Antibody Fv design against a Haladaptatus DUF7344 protein

The target is a DUF7344 domain-containing protein from Haladaptatus, possibly a single domain of it.

Target sequence (residues cited without a prefix): MSSDSTDLPRTGTNSIGSDDLDTLMELLADHRRRYALYYLRKQESEVEIDELASRIAEWDSDDRERILTELRHKHLPKMEEVGIIERDGDEVRREDTNDPIDRYLDIAGEVEKLP

Starting Fv (heavy chain H:, light chain L:, each numbered sequentially): VH: EVKLEESGGGLVQPGGSMKLSCAASGFTLSSYGMDWVRQSPEKGLEWVAEILTPKYSYAIHYAESVKGRFTVSRDDSKSSVYLQMNSLRAEDTGIYYCSGREARYWGQGTLVTVSA VL: QVVLTQSPGIMSASPGEKVTITCSASSSGLAVYWFQQKPGTSPKLWIYSTNSLISGVPARFRGSGSGTSYSLTISRMEAEDAATYYCQQIDVNTLTFGGGTKLEIK

Structure prediction before any mutation:
């Protein structure tokens, strides 16, 4: 009924539906979700949530503990529900099936002057 | 199936002590943080304490109303979380729930009554 | 000491009516959750991160808001929606619940 059915298309799909694009754009509308994805897409393995907060803090001008709280309660749950990340306890990794999101992240990263 | 089960509640006099237990099954407790939340007719729901996994720099937090009187702990080998309550007051009366994985799991609660 | 004020404290709605429950915080936090609780049962997380529905929650529910002002809306009331609803604000190392809104079916 709800968010489980809104998973983004698999890698290699050249087009996505309007509802899937809306979901993607909503995810990308928050800079801390983008920062998380910039970091996670560069990792070969799972990342501790506590470490992820520290890495985002290098790019953000807010307190690390505030970033950690937002990740735990706001951002990671949203990202997990739509299937862009997988969470195992205190560890997170990027799901490797979302080709369209990488294209948007490349553009956003260049505009924001982040990797 | 995820299941949380609280126990250890009952009647206690003001100034007394009581220890609550929360037994977890159906998931790996050592992977997740847990909370204690209480409920009374006067105050509704009230967060009490949080205990995260030791991977976090600051794993344990308390509500101001219980700081110094309550101690939360976990024993992952027994799949259990505990709440030691000391110096109990009438306003501590309520149903105590354990909750996990950012409020996605809940037990059925155990009643604590602090009365003379 | 953040105070969350829910309004109204109690209300009734007929089947099919639009319902809006509000939650006002004395200061901004980092995340807002909503819980549903029926008599004799534990609270259930219903809406997380302001506007995300927990799996299995009917699509007639919607969460919205920002800063210090949040709401839960039911587009068309159904009898099964009668319950007490709590908002919760999460901030660094602290969680605060609102006082609850009891929603009854007419």
């Amino acid at each position: 009924m709800s968010s489980d059915s809104t998973d983004l298309p698999r890698t290699g799909t050249n087009s996505i539906g309007s509802d899937d694009l809306d979901t993607l754009m909503e995810l990308l509308a928050d800079h801390r979700r983008r920062y998380a994805l910039y970091y996670l897409r560069k990792q070969e393995s799972e990342v501790e949530i506590d470490e992820l907060a520290s890495r985002i803090a290098e790019w953000d001008s807010d307190d690390r503990e505030r970033i950690l709280t937002e990740l735990r309660h706001k951002h990671l749950p949203k990202m997990e529900e739509v299937g862009i990340i997988e969470r195992d306890g205190d560890e997170v990794r990027r799901e490797d099936t979302n080709d369209p999101i990488d294209r948007y992240l490349d553009i956003a990263g260049e505009v924001e002057k982040l990797p | 199936e995820v299941k949380l089960e609280e126990s250890g509640g009952g009647l206690v006099q003001p100034g007394g002590s009581m220890k609550l237990s929360c037994a977890a099954s159906g998931f790996t407790l050592s992977s997740y943080g847990m909370d204690w939340v209480r409920q009374s007719p006067e105050k509704g729901l009230e967060w009490v304490a949080e205990i995260l996994t030791p991977k976090y720099s600051y794993a344990i937090h308390y509500a101001e109303s219980v700081k110094g009187r309550f101690t939360v702990s976990r024993d992952d080998s027994k799949s259990s979380v505990y709440l030691q309550m000391n110096s109990l007051r009438a306003e501590d009366t309520g149903i105590y729930y354990c909750s996990g994985r950012e409020a996605r799991y809940w037990g059925q609660g155990t009643l604590v009554t602090v009365s003379a | 000491q953040v105070v969350l004020t829910q309004s109204p404290g109690i209300m009734s709605a007929s089947p099919g009516e639009k319902v809006t429950i509000t939650c006002s915080a004395s200061s901004s936090g980092l995340a807002v959750y909503w819980f549903q609780q029926k008599p004799g049962t534990s609270p259930k997380l219903w809406i997380y991160s302001t506007n995300s529905l927990i799996s299995g929650v009917p699509a007639r529910f919607r969460g919205s808001g920002s800063g210090t002002s949040y709401s839960l809306t039911i587009s068309r009331m159904e009898a099964e929606d009668a319950a007490t609803y709590y908002c919760q604000q999460i901030d660094v190392n602290t969680l605060t619940f609102g006082g609850g809104t009891k929603l009854e079916i007419k």

All structures and binding effects here are predictions from computer models, and none is measured.

Trial 1 is H:Y32F/H:R101Q. H:Y32 in CDR-H1 rests against G89, and H:R101 in CDR-H3 forms a salt bridge with E80. The result is a predicted loss, so the starting design remains the running best. The phenylalanine still rests on G89, but the glutamine finds no lasting partner. Losing the charge pair is the likelier cause, although the swaps are not separated.

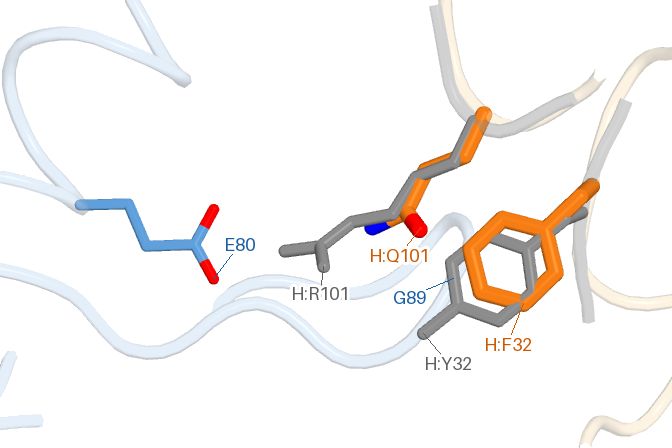
H:Y32F/H:R101Q with target E80 and G89; in the close-ups, old side chains are gray, new ones orange and target residues blue. These views use one predicted model apiece and draw its polar contacts as dashes; the description keeps to bonds found in a majority of the models.

Trial 2 is H:T53V/H:E102Y. H:T53 in CDR-H2 touches and hydrogen-bonds to D90, while H:E102 in CDR-H3 lies against H73 and pairs with R87. The predicted loss is large, and the pair is dropped. The model cannot place this binder reliably, so there are no new contacts to read. Valine lacks the hydroxyl for D90 and tyrosine lacks the charge for R87; either or both could be responsible.

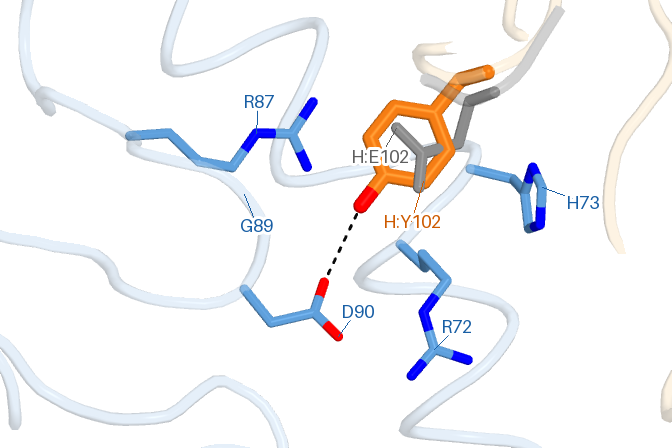
H:E102Y with target R72, H73, R87, G89 and D90.

Trial 3 is H:Y56S, in CDR-H2. The tyrosine lies against L68, R72 and D90 and hydrogen-bonds to D90. The modelled interaction gets stronger, and this becomes the running best. Serine keeps the bond to D90 without the ring, and H:S31 gains a hydrogen bond to D88. A small hydroxyl side chain probably lets the heavy chain settle better against this acidic turn.

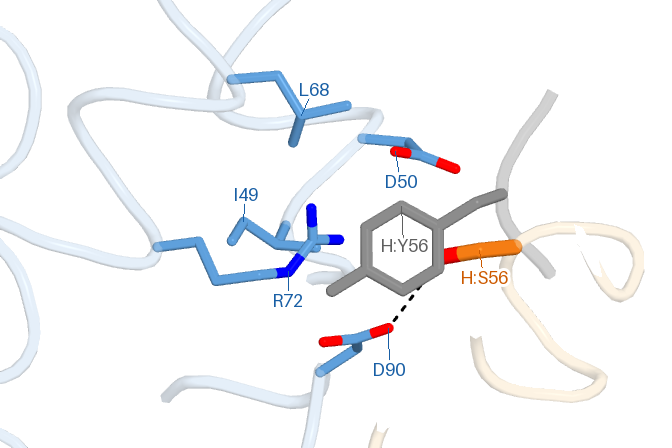
H:Y56S with target I49, D50, L68, R72 and D90.

Trial 4 is L:S49D, in CDR-L2. The serine touches K74 and K78 and hydrogen-bonds to the backbone of H73 and K74. The predicted effect is positive, and the swap joins the running best. Aspartate forms salt bridges with both lysines, which sit one helical turn apart. That charge match seems to outweigh the lost hydrogen bonds, including those from L:N51 to K78 and H:S31 to D88.

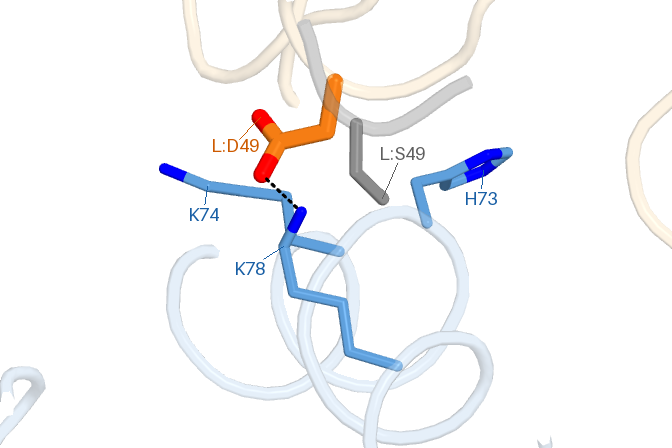
L:S49D with target H73, K74 and K78.

Trial 5 is H:K55S, in CDR-H2, where the lysine now bridges to E48 and E91. The modelled interaction is essentially unchanged, and the running best keeps its lysine. Serine hydrogen-bonds to D90 instead. The new bond may offset the lost salt bridges, or those bridges may contribute little.

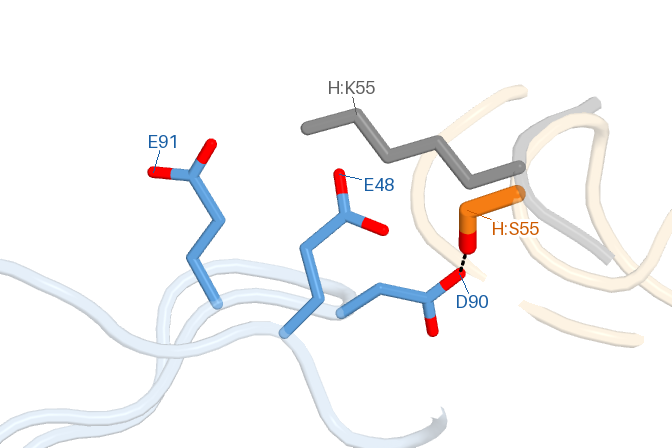
H:K55S with target E48, D90 and E91.

Trial 6 is H:T53S/H:Y58S, both in CDR-H2. H:T53 touches and hydrogen-bonds to D90, and H:Y58 has no persistent target contact. This is a predicted gain, and both swaps enter the running best. H:S53 keeps the D90 bond, while H:S58 stays off the target. New hydrogen bonds reach the target backbone, from H:S31 to D90, H:Y32 to G89 and H:K55 to I49. Less bulk may allow a closer fit, but neither swap can be credited alone.

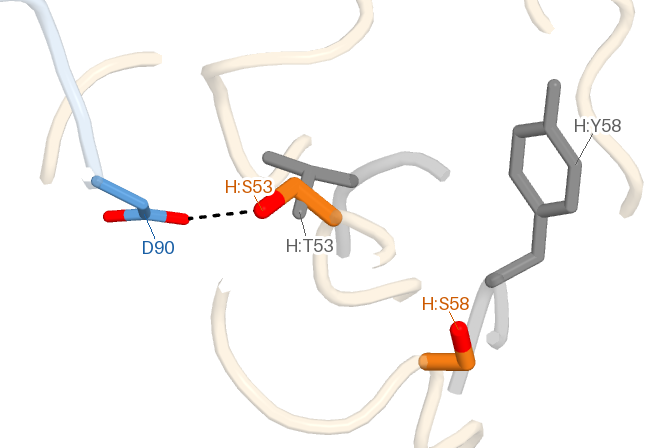
H:T53S/H:Y58S with target D90.

Trial 7 is H:S56Y, returning tyrosine to a CDR-H2 position where serine now touches I49 and D90 and hydrogen-bonds to D90. The modelled interaction gets much weaker, so serine stays. The ring contacts D50, L68 and D90, but H:Y32 loses its bond to G89 and H:K55 its backbone bonds to I49 and D50. Together with trial 3, this suggests that the ring holds the loop away from its best fit.

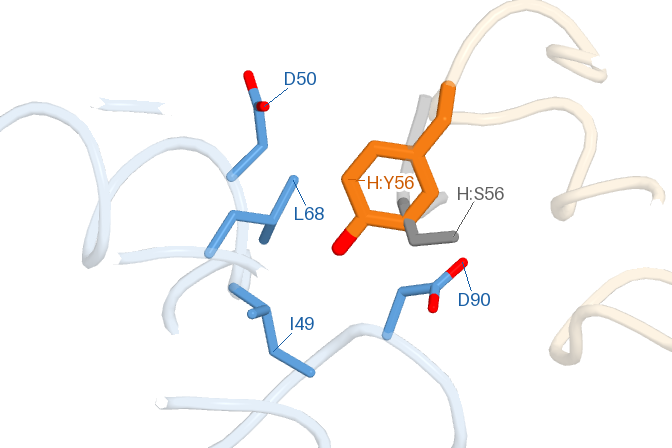
H:S56Y, with the old binder laid onto the new pose, beside target I49, D50, L68 and D90.

Trial 8 is H:P54Y/L:I90Y. H:P54 in CDR-H2 only grazes E48, and L:I90 in CDR-L3 sits against H73. The predicted effect is negative, and neither swap is kept. L:Y90 still meets H73, while H:Y54 has no stable partner. The salt bridge from H:E50 to R72 disappears, as do the H:K55 backbone bonds. Removing the proline may reshape CDR-H2, though extra bulk beside H73 could also shift the binder.

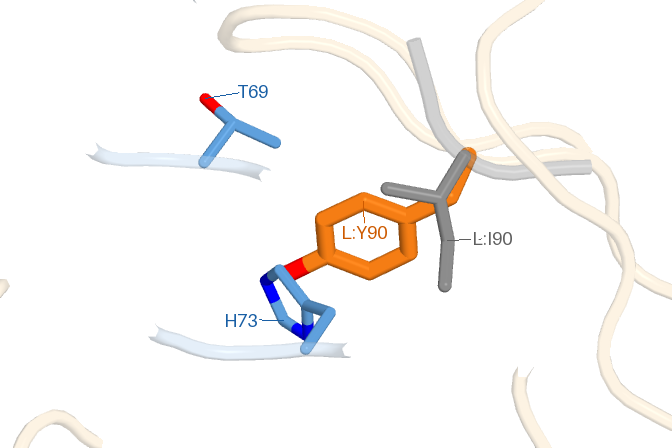
L:I90Y with target T69 and H73.

Trial 9 is L:L53M, in CDR-L2. The leucine makes only glancing contact with M1, S3 and E81. The prediction hardly moves, and the running best stands. Methionine just brushes E81, so the position appears too peripheral for this exchange of hydrophobic side chains to matter.

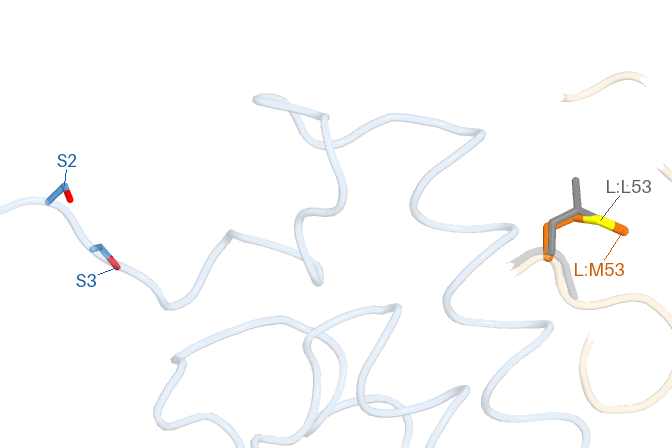
L:L53M with target S2 and S3.

Trial 10 is H:Y32F/L:L53W. H:Y32 now hydrogen-bonds to D88 and the backbone of G89 as well as resting on G89, while L:L53 skims M1, S3 and E81. The predicted effect is neutral, and the pair is not adopted. Phenylalanine keeps only the G89 packing, and tryptophan just reaches E81. The tyrosine hydroxyl looks dispensable, which points further toward H:R101Q as the cost in trial 1, albeit on a different background.

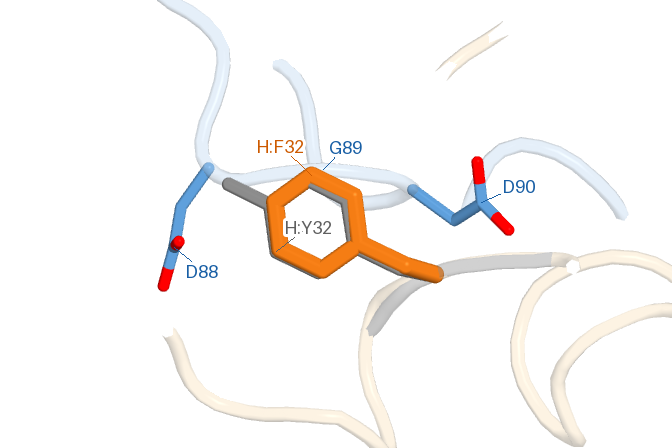
H:Y32F with target D88, G89 and D90.

Trial 11 is H:Y32D, replacing the same CDR-H1 tyrosine that contacts D88 and G89. There is no clear predicted gain or loss, and tyrosine stays. Aspartate gives up those contacts and puts a negative charge near D90. Both would ordinarily be unfavorable, so the contacts do not explain the tolerance.

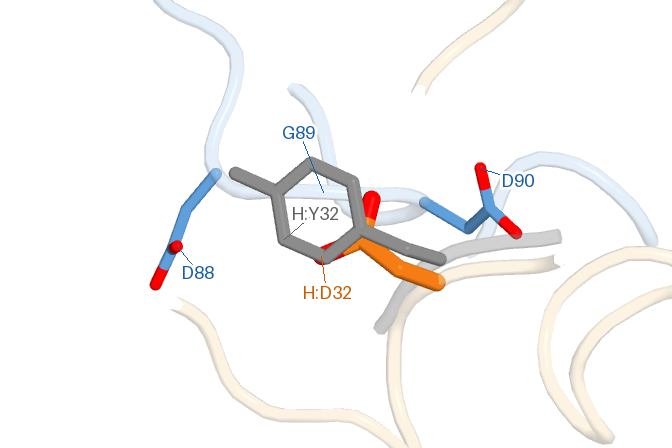
H:Y32D with target D88, G89 and D90.

Trial 12 is L:D49W, at the CDR-L2 aspartate that pairs with K74 and K78. The modelled interaction weakens, and the swap is discarded. Tryptophan spreads over E70, H73 and K74 but cannot form either salt bridge, and the distant bridge from H:E50 to R72 also goes. Broader packing appears to be a poor substitute for charge here.

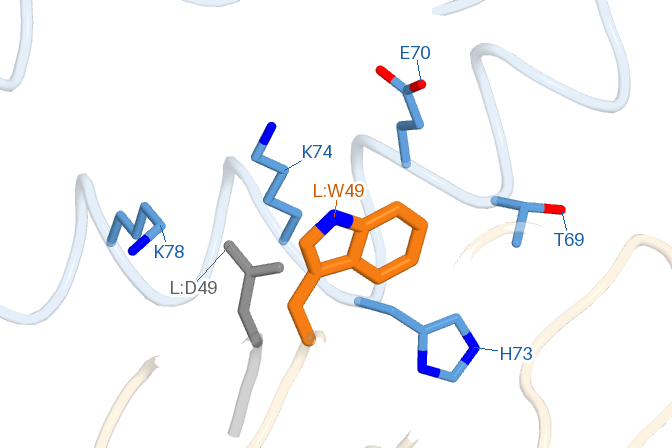
L:D49W with target T69, E70, H73, K74 and K78.

Trial 13 is H:G33H, in CDR-H1, where glycine has only a faint contact with D90. A predicted loss follows, leaving the running best as it is. Histidine touches and hydrogen-bonds to R72, but H:K55 loses its backbone bonds to I49 and D50 and its packing on E91. The added side chain probably displaces the neighboring CDR-H2, costing more than it brings.

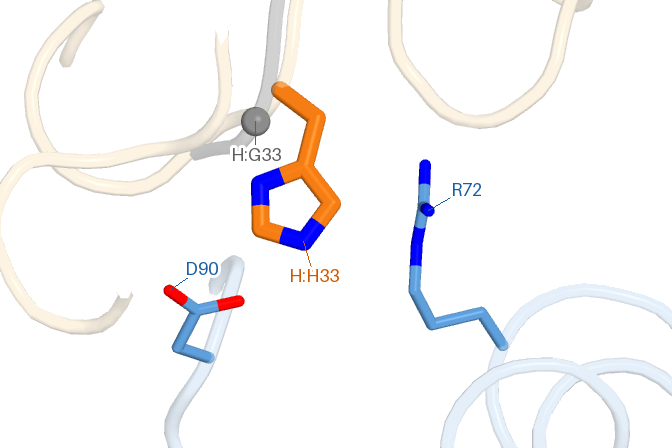
H:G33H with target R72 and D90.

Trial 14 is L:D49S, putting the original serine in place of the aspartate between K74 and K78. The predicted effect is negative, so aspartate is retained. Serine touches only K74, and L:L30, L:A31 and L:Y33 each lose a contact with K74 or H73. Since both a small and a large neutral residue fare worse, the charge is the likely asset, and it may also help seat CDR-L1.

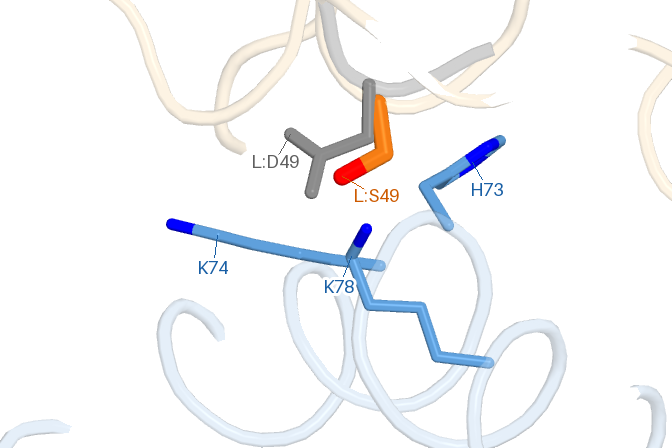
L:D49S with target H73, K74 and K78.

Trial 15 is L:D49S/L:V92P. L:D49 bridges to K74 and K78, and L:V92 in CDR-L3 lies against E65 and R66. The pair gives a predicted loss and is set aside. Proline keeps the valine's contacts, and E65 trades a hydrogen bond from L:N93 for one from H:H61. Serine again touches only K74. That swap was unfavorable alone, so the proline's own effect remains unclear.

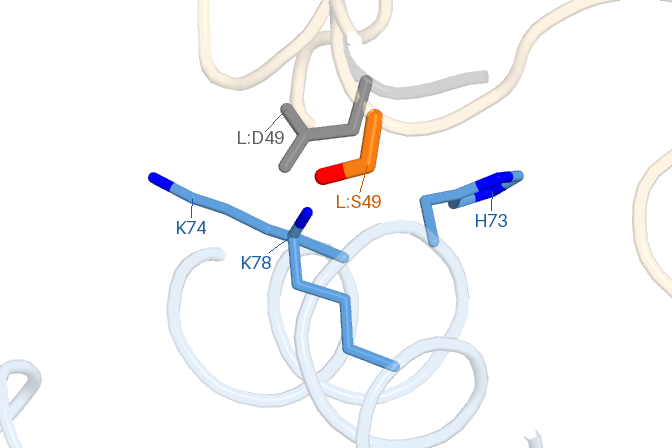
L:D49S, from the double swap, with target H73, K74 and K78.

Trial 16 is H:E50I/L:Y48K. H:E50 in CDR-H2 forms a salt bridge with R72, and the framework residue L:Y48 covers P77 and K78 and hydrogen-bonds to E81. The modelled interaction gets far weaker, and both swaps are rejected. Isoleucine makes no lasting contact. Lysine pairs with E81 but gives up the ring's packing, and L:D49 no longer packs against K78. One new salt bridge apparently cannot replace what is lost at two sites, though the share of each is unknown.

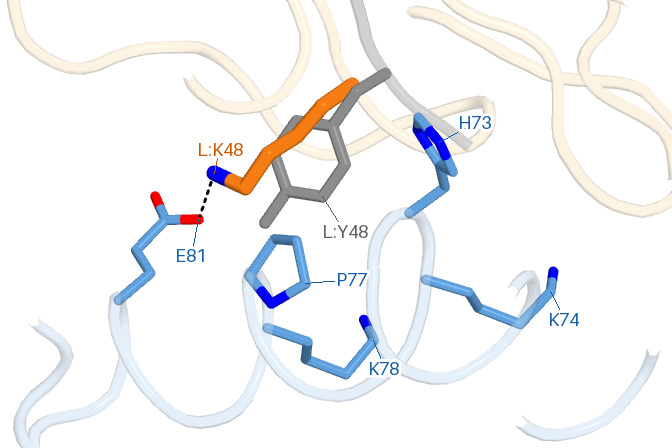
L:Y48K with target H73, K74, P77, K78 and E81.

Trial 17 is L:L53F, at the CDR-L2 leucine that brushes M1, S3 and E81. The predicted interaction stays about level, and leucine remains. Phenylalanine scarcely reaches E81, and L:S52 loses its bond to K78. As with methionine and tryptophan, the side chain seems to find too little target surface to matter.

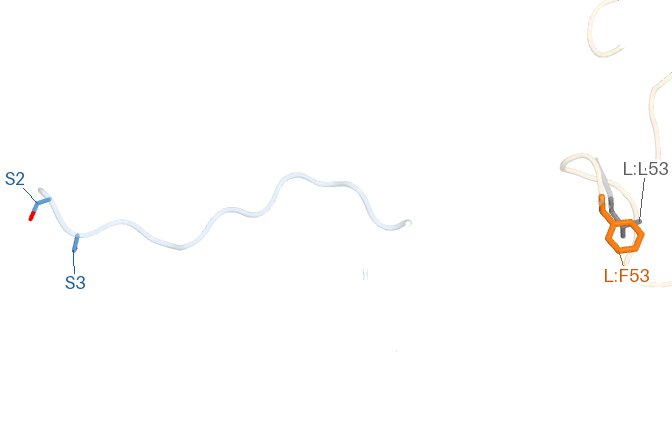
L:L53F with target S2 and S3.

Trial 18 is L:I90R, at the CDR-L3 isoleucine lying against H73. The outcome is a predicted loss, and isoleucine stays. Arginine keeps that contact and adds a hydrogen bond to H73, while L:N93 loses its bond to E65. A long cationic side chain may fit poorly along this basic stretch of helix, but the contacts give no firm explanation.

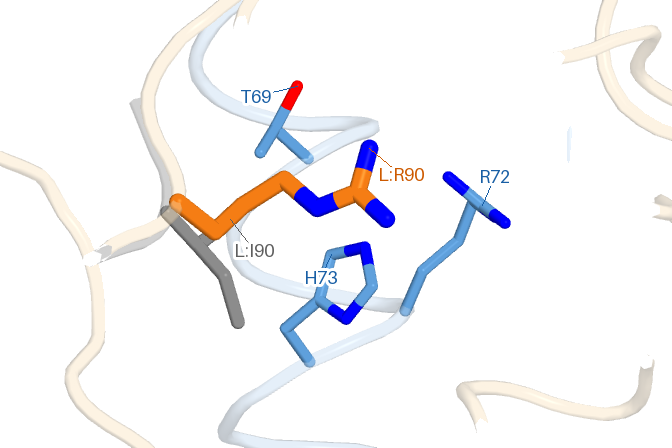
L:I90R with target T69, R72 and H73.

The overall best is the design from trial 6, carrying H:T53S/H:Y56S/H:Y58S/L:S49D. Its interface is modelled with confidence, and its predicted gain over the start is large.

Final Fv: VH: EVKLEESGGGLVQPGGSMKLSCAASGFTLSSYGMDWVRQSPEKGLEWVAEILSPKSSSAIHYAESVKGRFTVSRDDSKSSVYLQMNSLRAEDTGIYYCSGREARYWGQGTLVTVSA VL: QVVLTQSPGIMSASPGEKVTITCSASSSGLAVYWFQQKPGTSPKLWIYDTNSLISGVPARFRGSGSGTSYSLTISRMEAEDAATYYCQQIDVNTLTFGGGTKLEIK

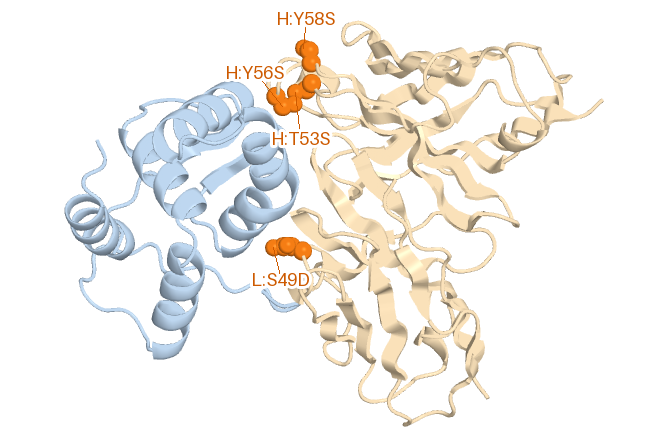
The whole final complex, with the target pale blue, the binder pale orange and the side chains that differ from the start as orange spheres.

Along the target helix from E65 to E81, the predictions favor matched charges. The clearest case is aspartate at L:49, between K74 and K78, where serine and tryptophan both do worse. They also favor keeping H:E50 for R72, H:E102 for R72 and R87, H:R101 for E80 and the ring of L:Y48 over P77 and K78, although each was changed only alongside another residue. H73 is held by L:Y33 and L:I90, and the compact hydrophobic isoleucine is preferred to arginine.

At the acidic turn around D90, the predictions favor small side chains: serine at H:56, serines at H:53 and H:58 as a pair, and glycine at H:33. Those at H:53 and H:56 hydrogen-bond to D90, and the lack of bulk appears to let CDR-H2 make backbone bonds with I49 and D50. H:32, H:55 and L:53 tolerate the swaps tried without a predicted gain. The changes to avoid are rings at H:33 or H:56, removal of the charges that face the helix, and added contacts that come at the expense of the existing fit.